Side-chain swaps in a minibinder against PurS

The starting design was an 87-residue helical minibinder that sat with its third and fourth helices against a loop-rich face of PurS, a subunit of phosphoribosylformylglycinamidine synthase from a Bacteroidota bacterium. Every structure and binding effect here is a computed estimate, and nothing was measured.

Target sequence: MALYEVLVSVLLRPVLLDPEGETIARAIQRQGQPAVQGVRAGRAFLLYLQAPDPEAALRIADEVAQRLLHNPVVEIYLIHPPKAVPSQQAAPL

Starting binder: MSEFLRILREASSYEDFIEALRRMIEILRRAREESPGREAELARQMEEMASAALKELESEPDPFVRDFKFVREYRNVLRYVLAALAQ

Predicted starting complex, target first:
């Protein structure tokens, strides 16, 4: 068993308008970075979970994201590769 | 959209939020029928978001999970309303 850190990103489904992302993209371009063609804004969740290996950590994170972290009608989620971390967490519970 | 922000600010409980979602859906349906172009598309998407939130909350039997979902959906709807007002 190890402690894993798993980043889950939740965004609006691509076909939906993202007014927050549009506003951010315009702000970035006005500040002098026209290379940024667009922005999709969302929410990130950093999970700390116990698992025997990274594949198990990924399965746990996927189940949690699917059941609790997103609304599938309007959102998608992305799970980043798990990272093994020391058993101590940096932030309090 | 400013009326939706007021409705959401007044909704401090699960029951208040359910009522707020239903009221918003009614308003958005009329707005879709009365507005062309981008306003109708924004109204359609907001109605979809509000309806999705309502379904998620009403279909959750565990009161602890339901309370978590309430916070999640309230945040999602509020973020969209605020972003739409900035347009």
């Amino acid at each position: 068993m190890a402690l894993y850190e798993v980043l889950v990103s939740v965004l609006l489904r691509p076909v939906l308008l993202d007014p927050e992302g549009e506003t951010i993209a315009r702000a970035i371009q006005r500040q002098g970075q026209p290379a940024v063609q667009g922005v999709r804004a969302g929410r990130a969740f950093l999970l700390y979970l116990q698992a025997p290996d990274p594949e198990a950590a990924l399965r746990i994170a996927d189940e949690v994201a699917q059941r609790l972290l997103h609304n599938p009608v309007v959102e998608i989620y992305l799970i980043h590769p798990p990272k093994a971390v020391p058993s101590q967490q940096a932030a309090p519970l | 959209m400013s009326e939706f922000l007021r409705i959401l600010r007044e909704a401090s409980s699960y029951e208040d939020f359910i009522e707020a979602l239903r009221r918003m859906i009614e308003i958005l349906r009329r707005a879709r029928e009365e507005s062309p172009g981008r306003e109708a598309e924004l109204a359609r998407q907001m109605e979809e978001m509000a309806s999705a939130a309502l379904k998620e909350l009403e279909s959750e039997p565990d009161p602890f999970v339901r309370d978590f979902k309430f916070v999640r959906e309230y945040r999602n709807v509020l973020r969209y309303v605020l972003a739409a007002l900035a347009q």

Binder helix 3 lay across the target's hydrophobic L16, L17, V73 and V74. Helix 4 covered target L12, P19 and L68 and made polar contacts with E20, N71 and E75. Each variant was built from the best design so far, the incumbent, and compared with it.

For the Q45E and R72V variant, predicted binding strength shrank. Binder Q45 had packed against target L16 and L17 and hydrogen-bonded to the L17 backbone, while binder R72 had bonded to the backbone of target L68 and H70. Both swaps removed hydrogen-bond donors, a plausible cost, but the variant could not be placed reliably on the target.

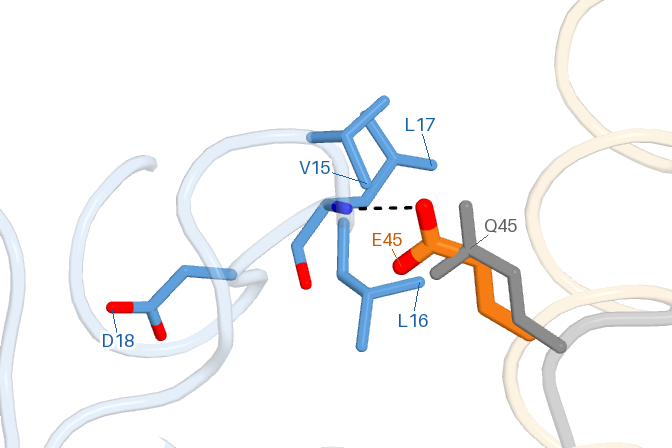
Q45E beside target V15, L16, L17 and D18, with the old side chain gray, the new one orange and target residues blue. Only one of the repeated predictions is pictured each time, with dashes for its possible hydrogen bonds; the text counts only contacts that most of the models share.

There was reason to expect that E73P with R75Y made binding weaker. Binder E73 had hydrogen-bonded to target N71, and binder R75 had rested against the like-charged target R43. No trustworthy arrangement emerged. Proline may have disrupted helix 4, though its effect could not be separated from the tyrosine's.

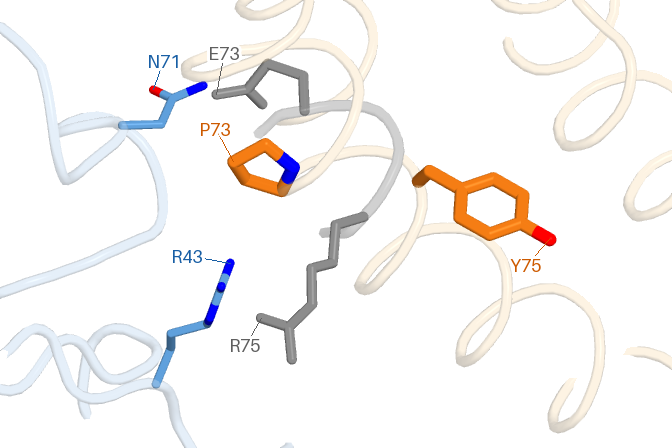
E73P and R75Y, laid onto the earlier design's pose, near target R43 and N71.

Swapping in E73M alone left a weaker predicted binder, again with an uncertain position. Methionine offers length but cannot reproduce the carboxylate's hydrogen bond to target N71, which suggested that this polar contact mattered.

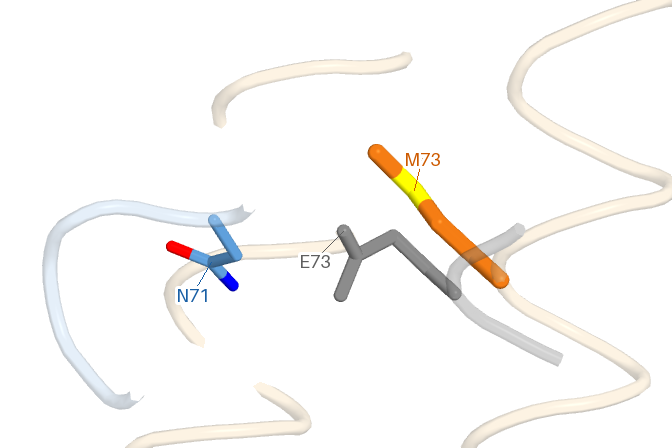
E73M beside target N71.

The sequence containing E48Q and A53L, both in helix 3, was modelled as binding more loosely. Binder E48 had leaned on target V74, and binder A53 had just grazed target N71. Without a dependable complex, neither swap could be singled out.

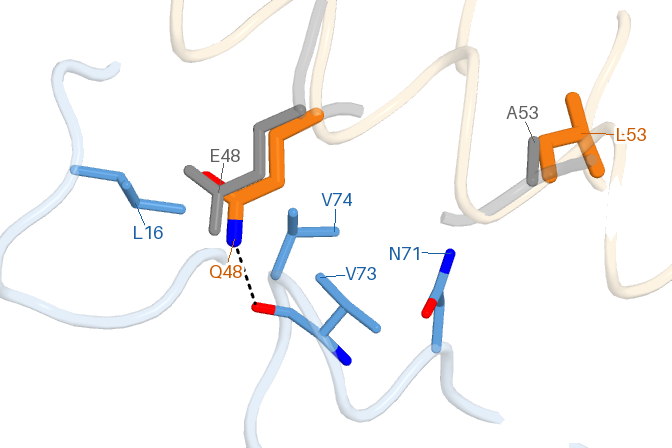
E48Q and A53L with target L16, N71, V73 and V74.

The computed change in binding for E73D with N76D was a decrease. The original side chains had hydrogen-bonded to target N71 and E75, respectively. Aspartate might fall short at 73 and repel target E75 at 76, but the placement was too uncertain to check either idea.

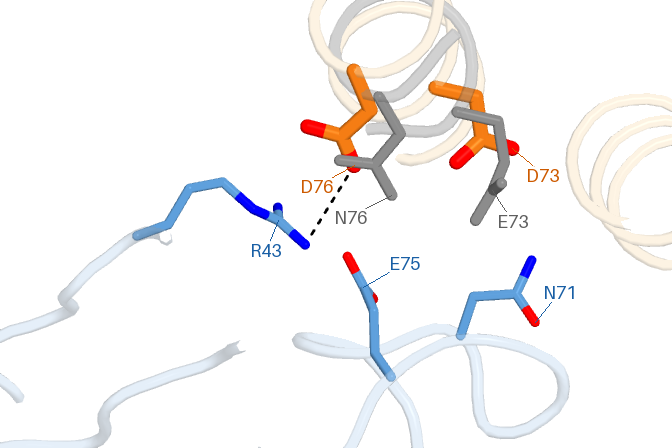
N76D and E73D near target R43, N71 and E75.

With R79G, the binder was expected to bind about as tightly, and the starting design remained the incumbent. Helix 4 lost its salt bridge to target E20, while binder Y80 gained a hydrogen bond to the target's L17 backbone. Either the bridge was worth little or the new bond offset its loss.

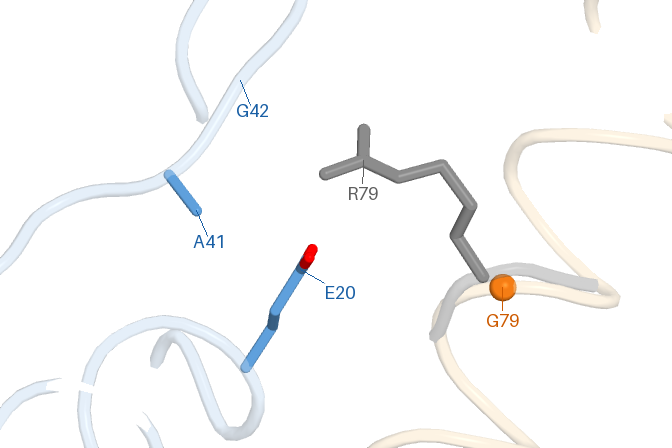
R79G near target E20, A41 and G42.

For the E48I variant, predicted binding strength grew greatly, making it the incumbent. Where glutamate had touched target V74, isoleucine packed against target L16. A branched hydrocarbon probably suited this greasy patch better than a charge, which is costly to shield from water. Binder Y80 also bonded to the target's L17 backbone, but that had happened with R79G without a net gain.

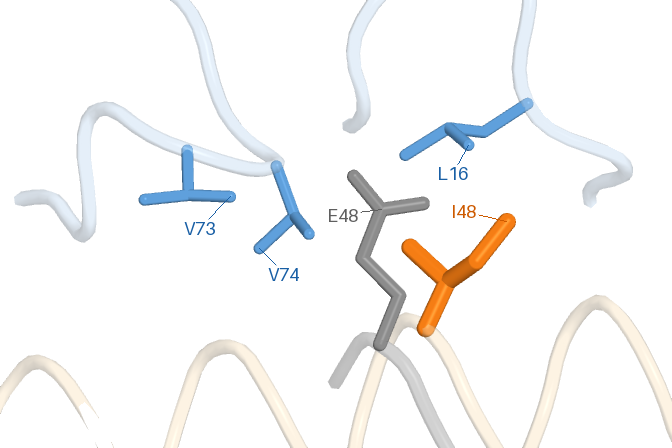
E48I among target L16, V73 and V74.

There was reason to expect that L42V, R72D and Q87V together weakened binding. Binder position 42 lost its light touch on target L17 and P19. D72 traded two backbone hydrogen bonds for a salt bridge to target R43, and V87 stayed against target P19 but lost the bonds to its backbone and to T23. New bonds from binder N76 and R79 to target R43 and G42 apparently did not compensate.

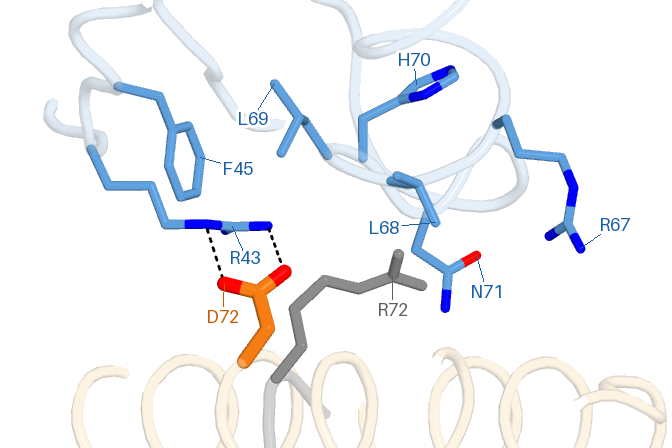
R72D with target R43, F45 and R67 through N71.

Swapping in A53L by itself left a far weaker predicted binder, with no reliable docking. Since alanine had only brushed target N71, leucine may have crowded that loop or disturbed the binder's own helix packing.

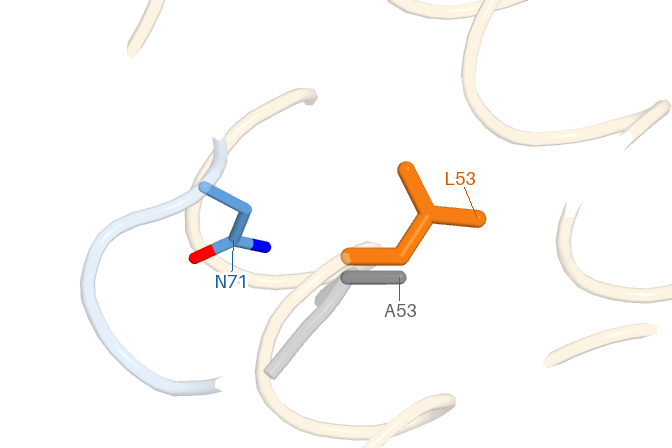
A53L beside target N71.

The sequence containing E56Q was predicted to bind with roughly unchanged tightness and was not kept. Both side chains lay against target N71 from helix 3, so the charge seemed dispensable. Binder A52 lost its contact with target V74 at no evident cost.

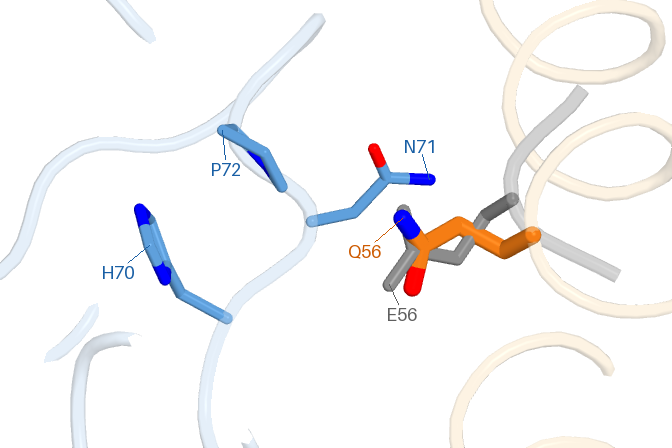
E56Q near target H70, N71 and P72.

For Q45H with M49L, the computed change in binding was an increase, and both were carried forward. In the incumbent, Q45 no longer bonded to the target's L17 backbone. Histidine restored that bond while still covering L16 and L17. Leucine at 49 kept methionine's contact with target V74 but not L12. Binder R38 and Y80 also closed onto target L17, and binder Q87 switched a hydrogen bond from target T23 to E22. A snugger fit around L17 may explain the gain, though neither swap was tested alone.

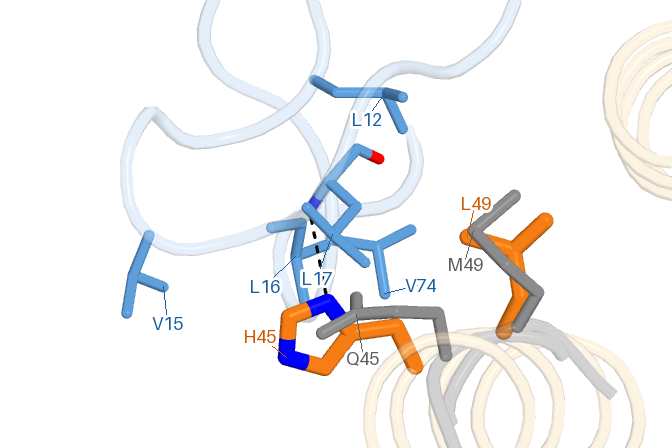
Q45H and M49L with target L12, V15, L16, L17 and V74.

With H45Y, V65A and R72I, the binder was expected to bind much less tightly. Tyrosine kept the packing but lost the bond to the target's L17 backbone, and isoleucine gave up the bond to target L68 to lean on F45. Binder position 65 skimmed target R67 and L68 either way. Binder K69 picked up contacts with those two residues, while Y80 stopped packing against target L17. Loosening around L17 was a plausible contributor.

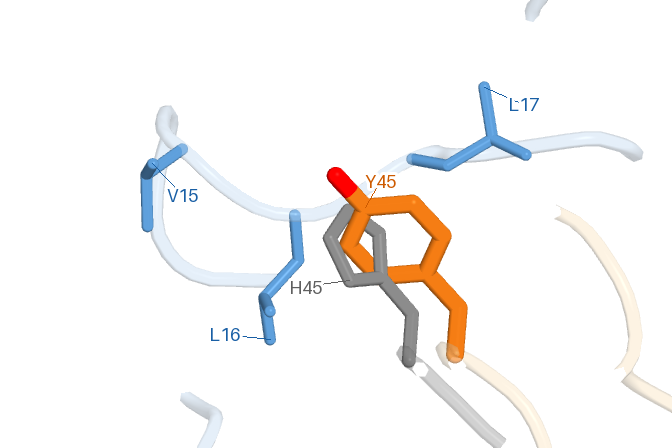
H45Y beside target V15, L16 and L17.

For the L49M, R75G and N76V variant, predicted binding strength persisted, and the incumbent stayed. Methionine regained target L12, glycine removed a positive charge near target R43, and valine lost the hydrogen bond to target E75. Binder R72 left the target's L68 backbone to form a salt bridge with E75, so gains and losses may have cancelled.

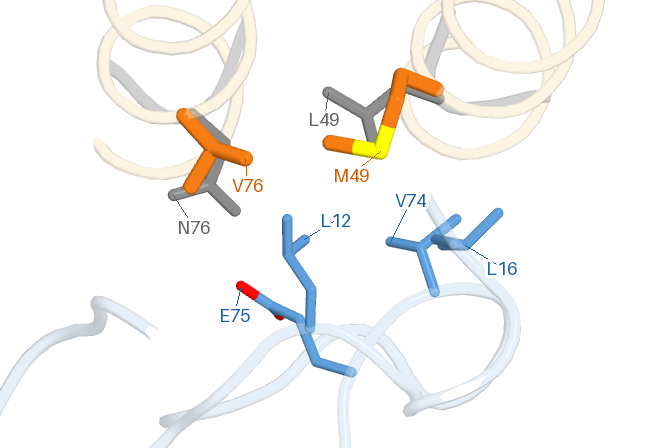
L49M and N76V with target L12, L16, V74 and E75.

There was reason to expect that L42V with E60Q made binding neither stronger nor weaker, and neither was retained. The shorter valine scarcely reached target L17, and binder loop residue 60 lost its salt bridge to target R67. Both contacts looked peripheral.

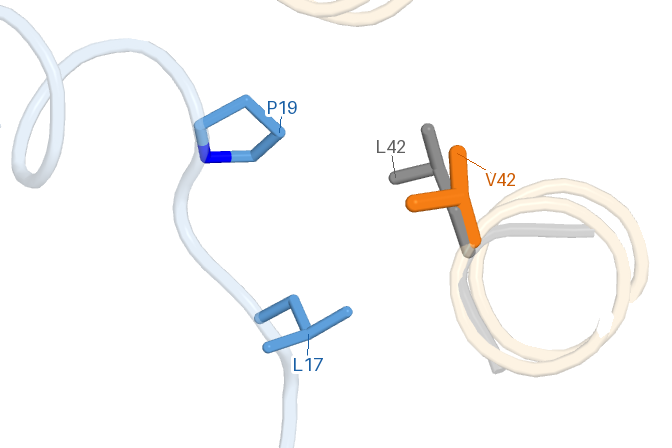
L42V near target L17 and P19.

Swapping in P36S, E58L and L82R left a stronger predicted binder, which became the incumbent. These positions, in a loop, helix 3 and helix 4 respectively, had no consistent contact with the target before or after. Binder R79 gained a bond to the target's G42 backbone, and binder R75 stopped pressing on target R43. The contacts did not clearly explain the gain, which may have come through the binder's own fold.

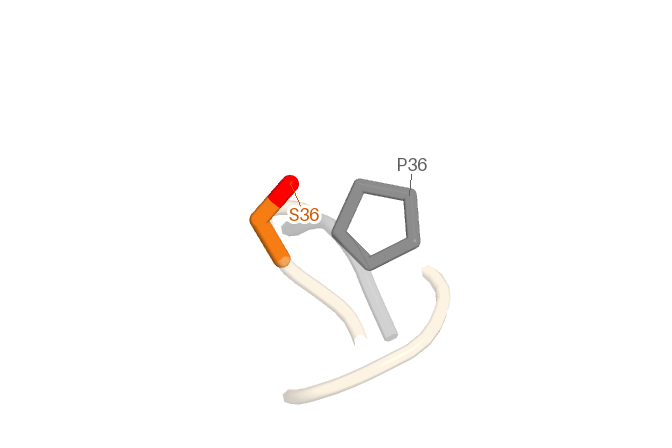
P36S, with no target residue close enough to draw.

The sequence containing R6E and R72Q was modelled as binding about equally well and was set aside. Position 6, in helix 1, stayed out of the interface. Glutamine at 72 lost the bond to the target's L68 backbone and only grazed R43 and F45, while binder N76 lost its bond to target E75. Arginine thus seemed inessential here, a caution against blaming the earlier losses on position 72 alone.

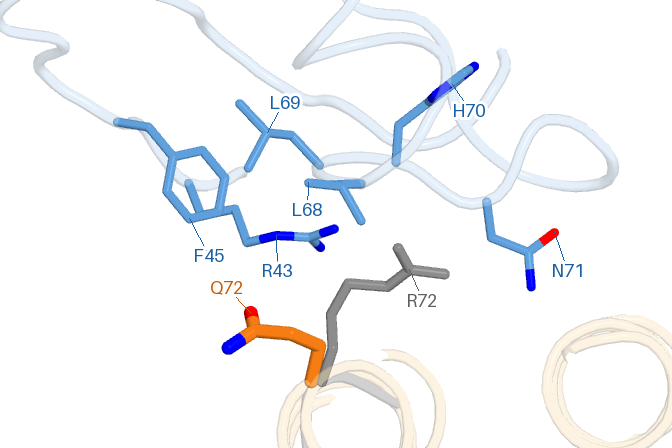
R72Q with target R43, F45 and L68 through N71.

The best design overall carried P36S, Q45H, E48I, M49L, E58L and L82R. It had a confidently modelled interface and was predicted to bind far better than the start.

Final binder: MSEFLRILREASSYEDFIEALRRMIEILRRAREESSGREAELARHMEILASAALKELLSEPDPFVRDFKFVREYRNVLRYVRAALAQ

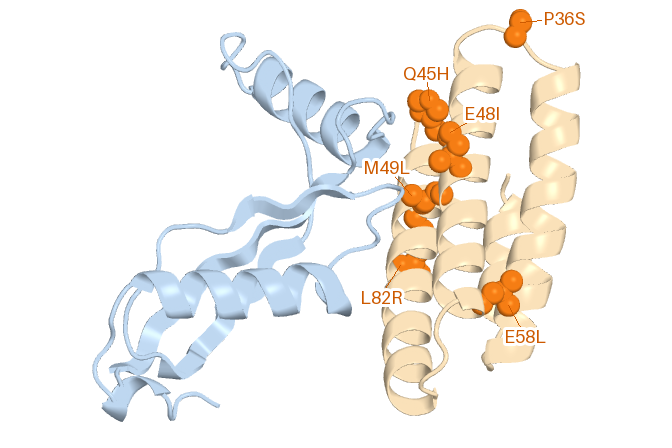
The whole final complex, with the target pale blue, the binder pale orange and side chains that differ from the start as orange spheres.

For this target, the predictions favored hydrophobic cover of its L16, L17 and V74, supported by hydrogen bonds to its loop backbone. On the binder, that meant isoleucine at 48, the clearest single gain, with histidine at 45 to both pack and bond, and leucine or perhaps methionine at 49. Near target N71, they favored a small alanine at binder position 53 and a hydrogen-bonding glutamate at 73. Binder Y80, A83 and Q87 enclosed target P19, though none was tested alone, while the salt bridges from binder positions 60 and 79 looked expendable. The predictions argued against bulk at 53, against replacing E73 and, less certainly because other swaps came along, against glutamate or tyrosine at 45 and valine, isoleucine or aspartate at 72.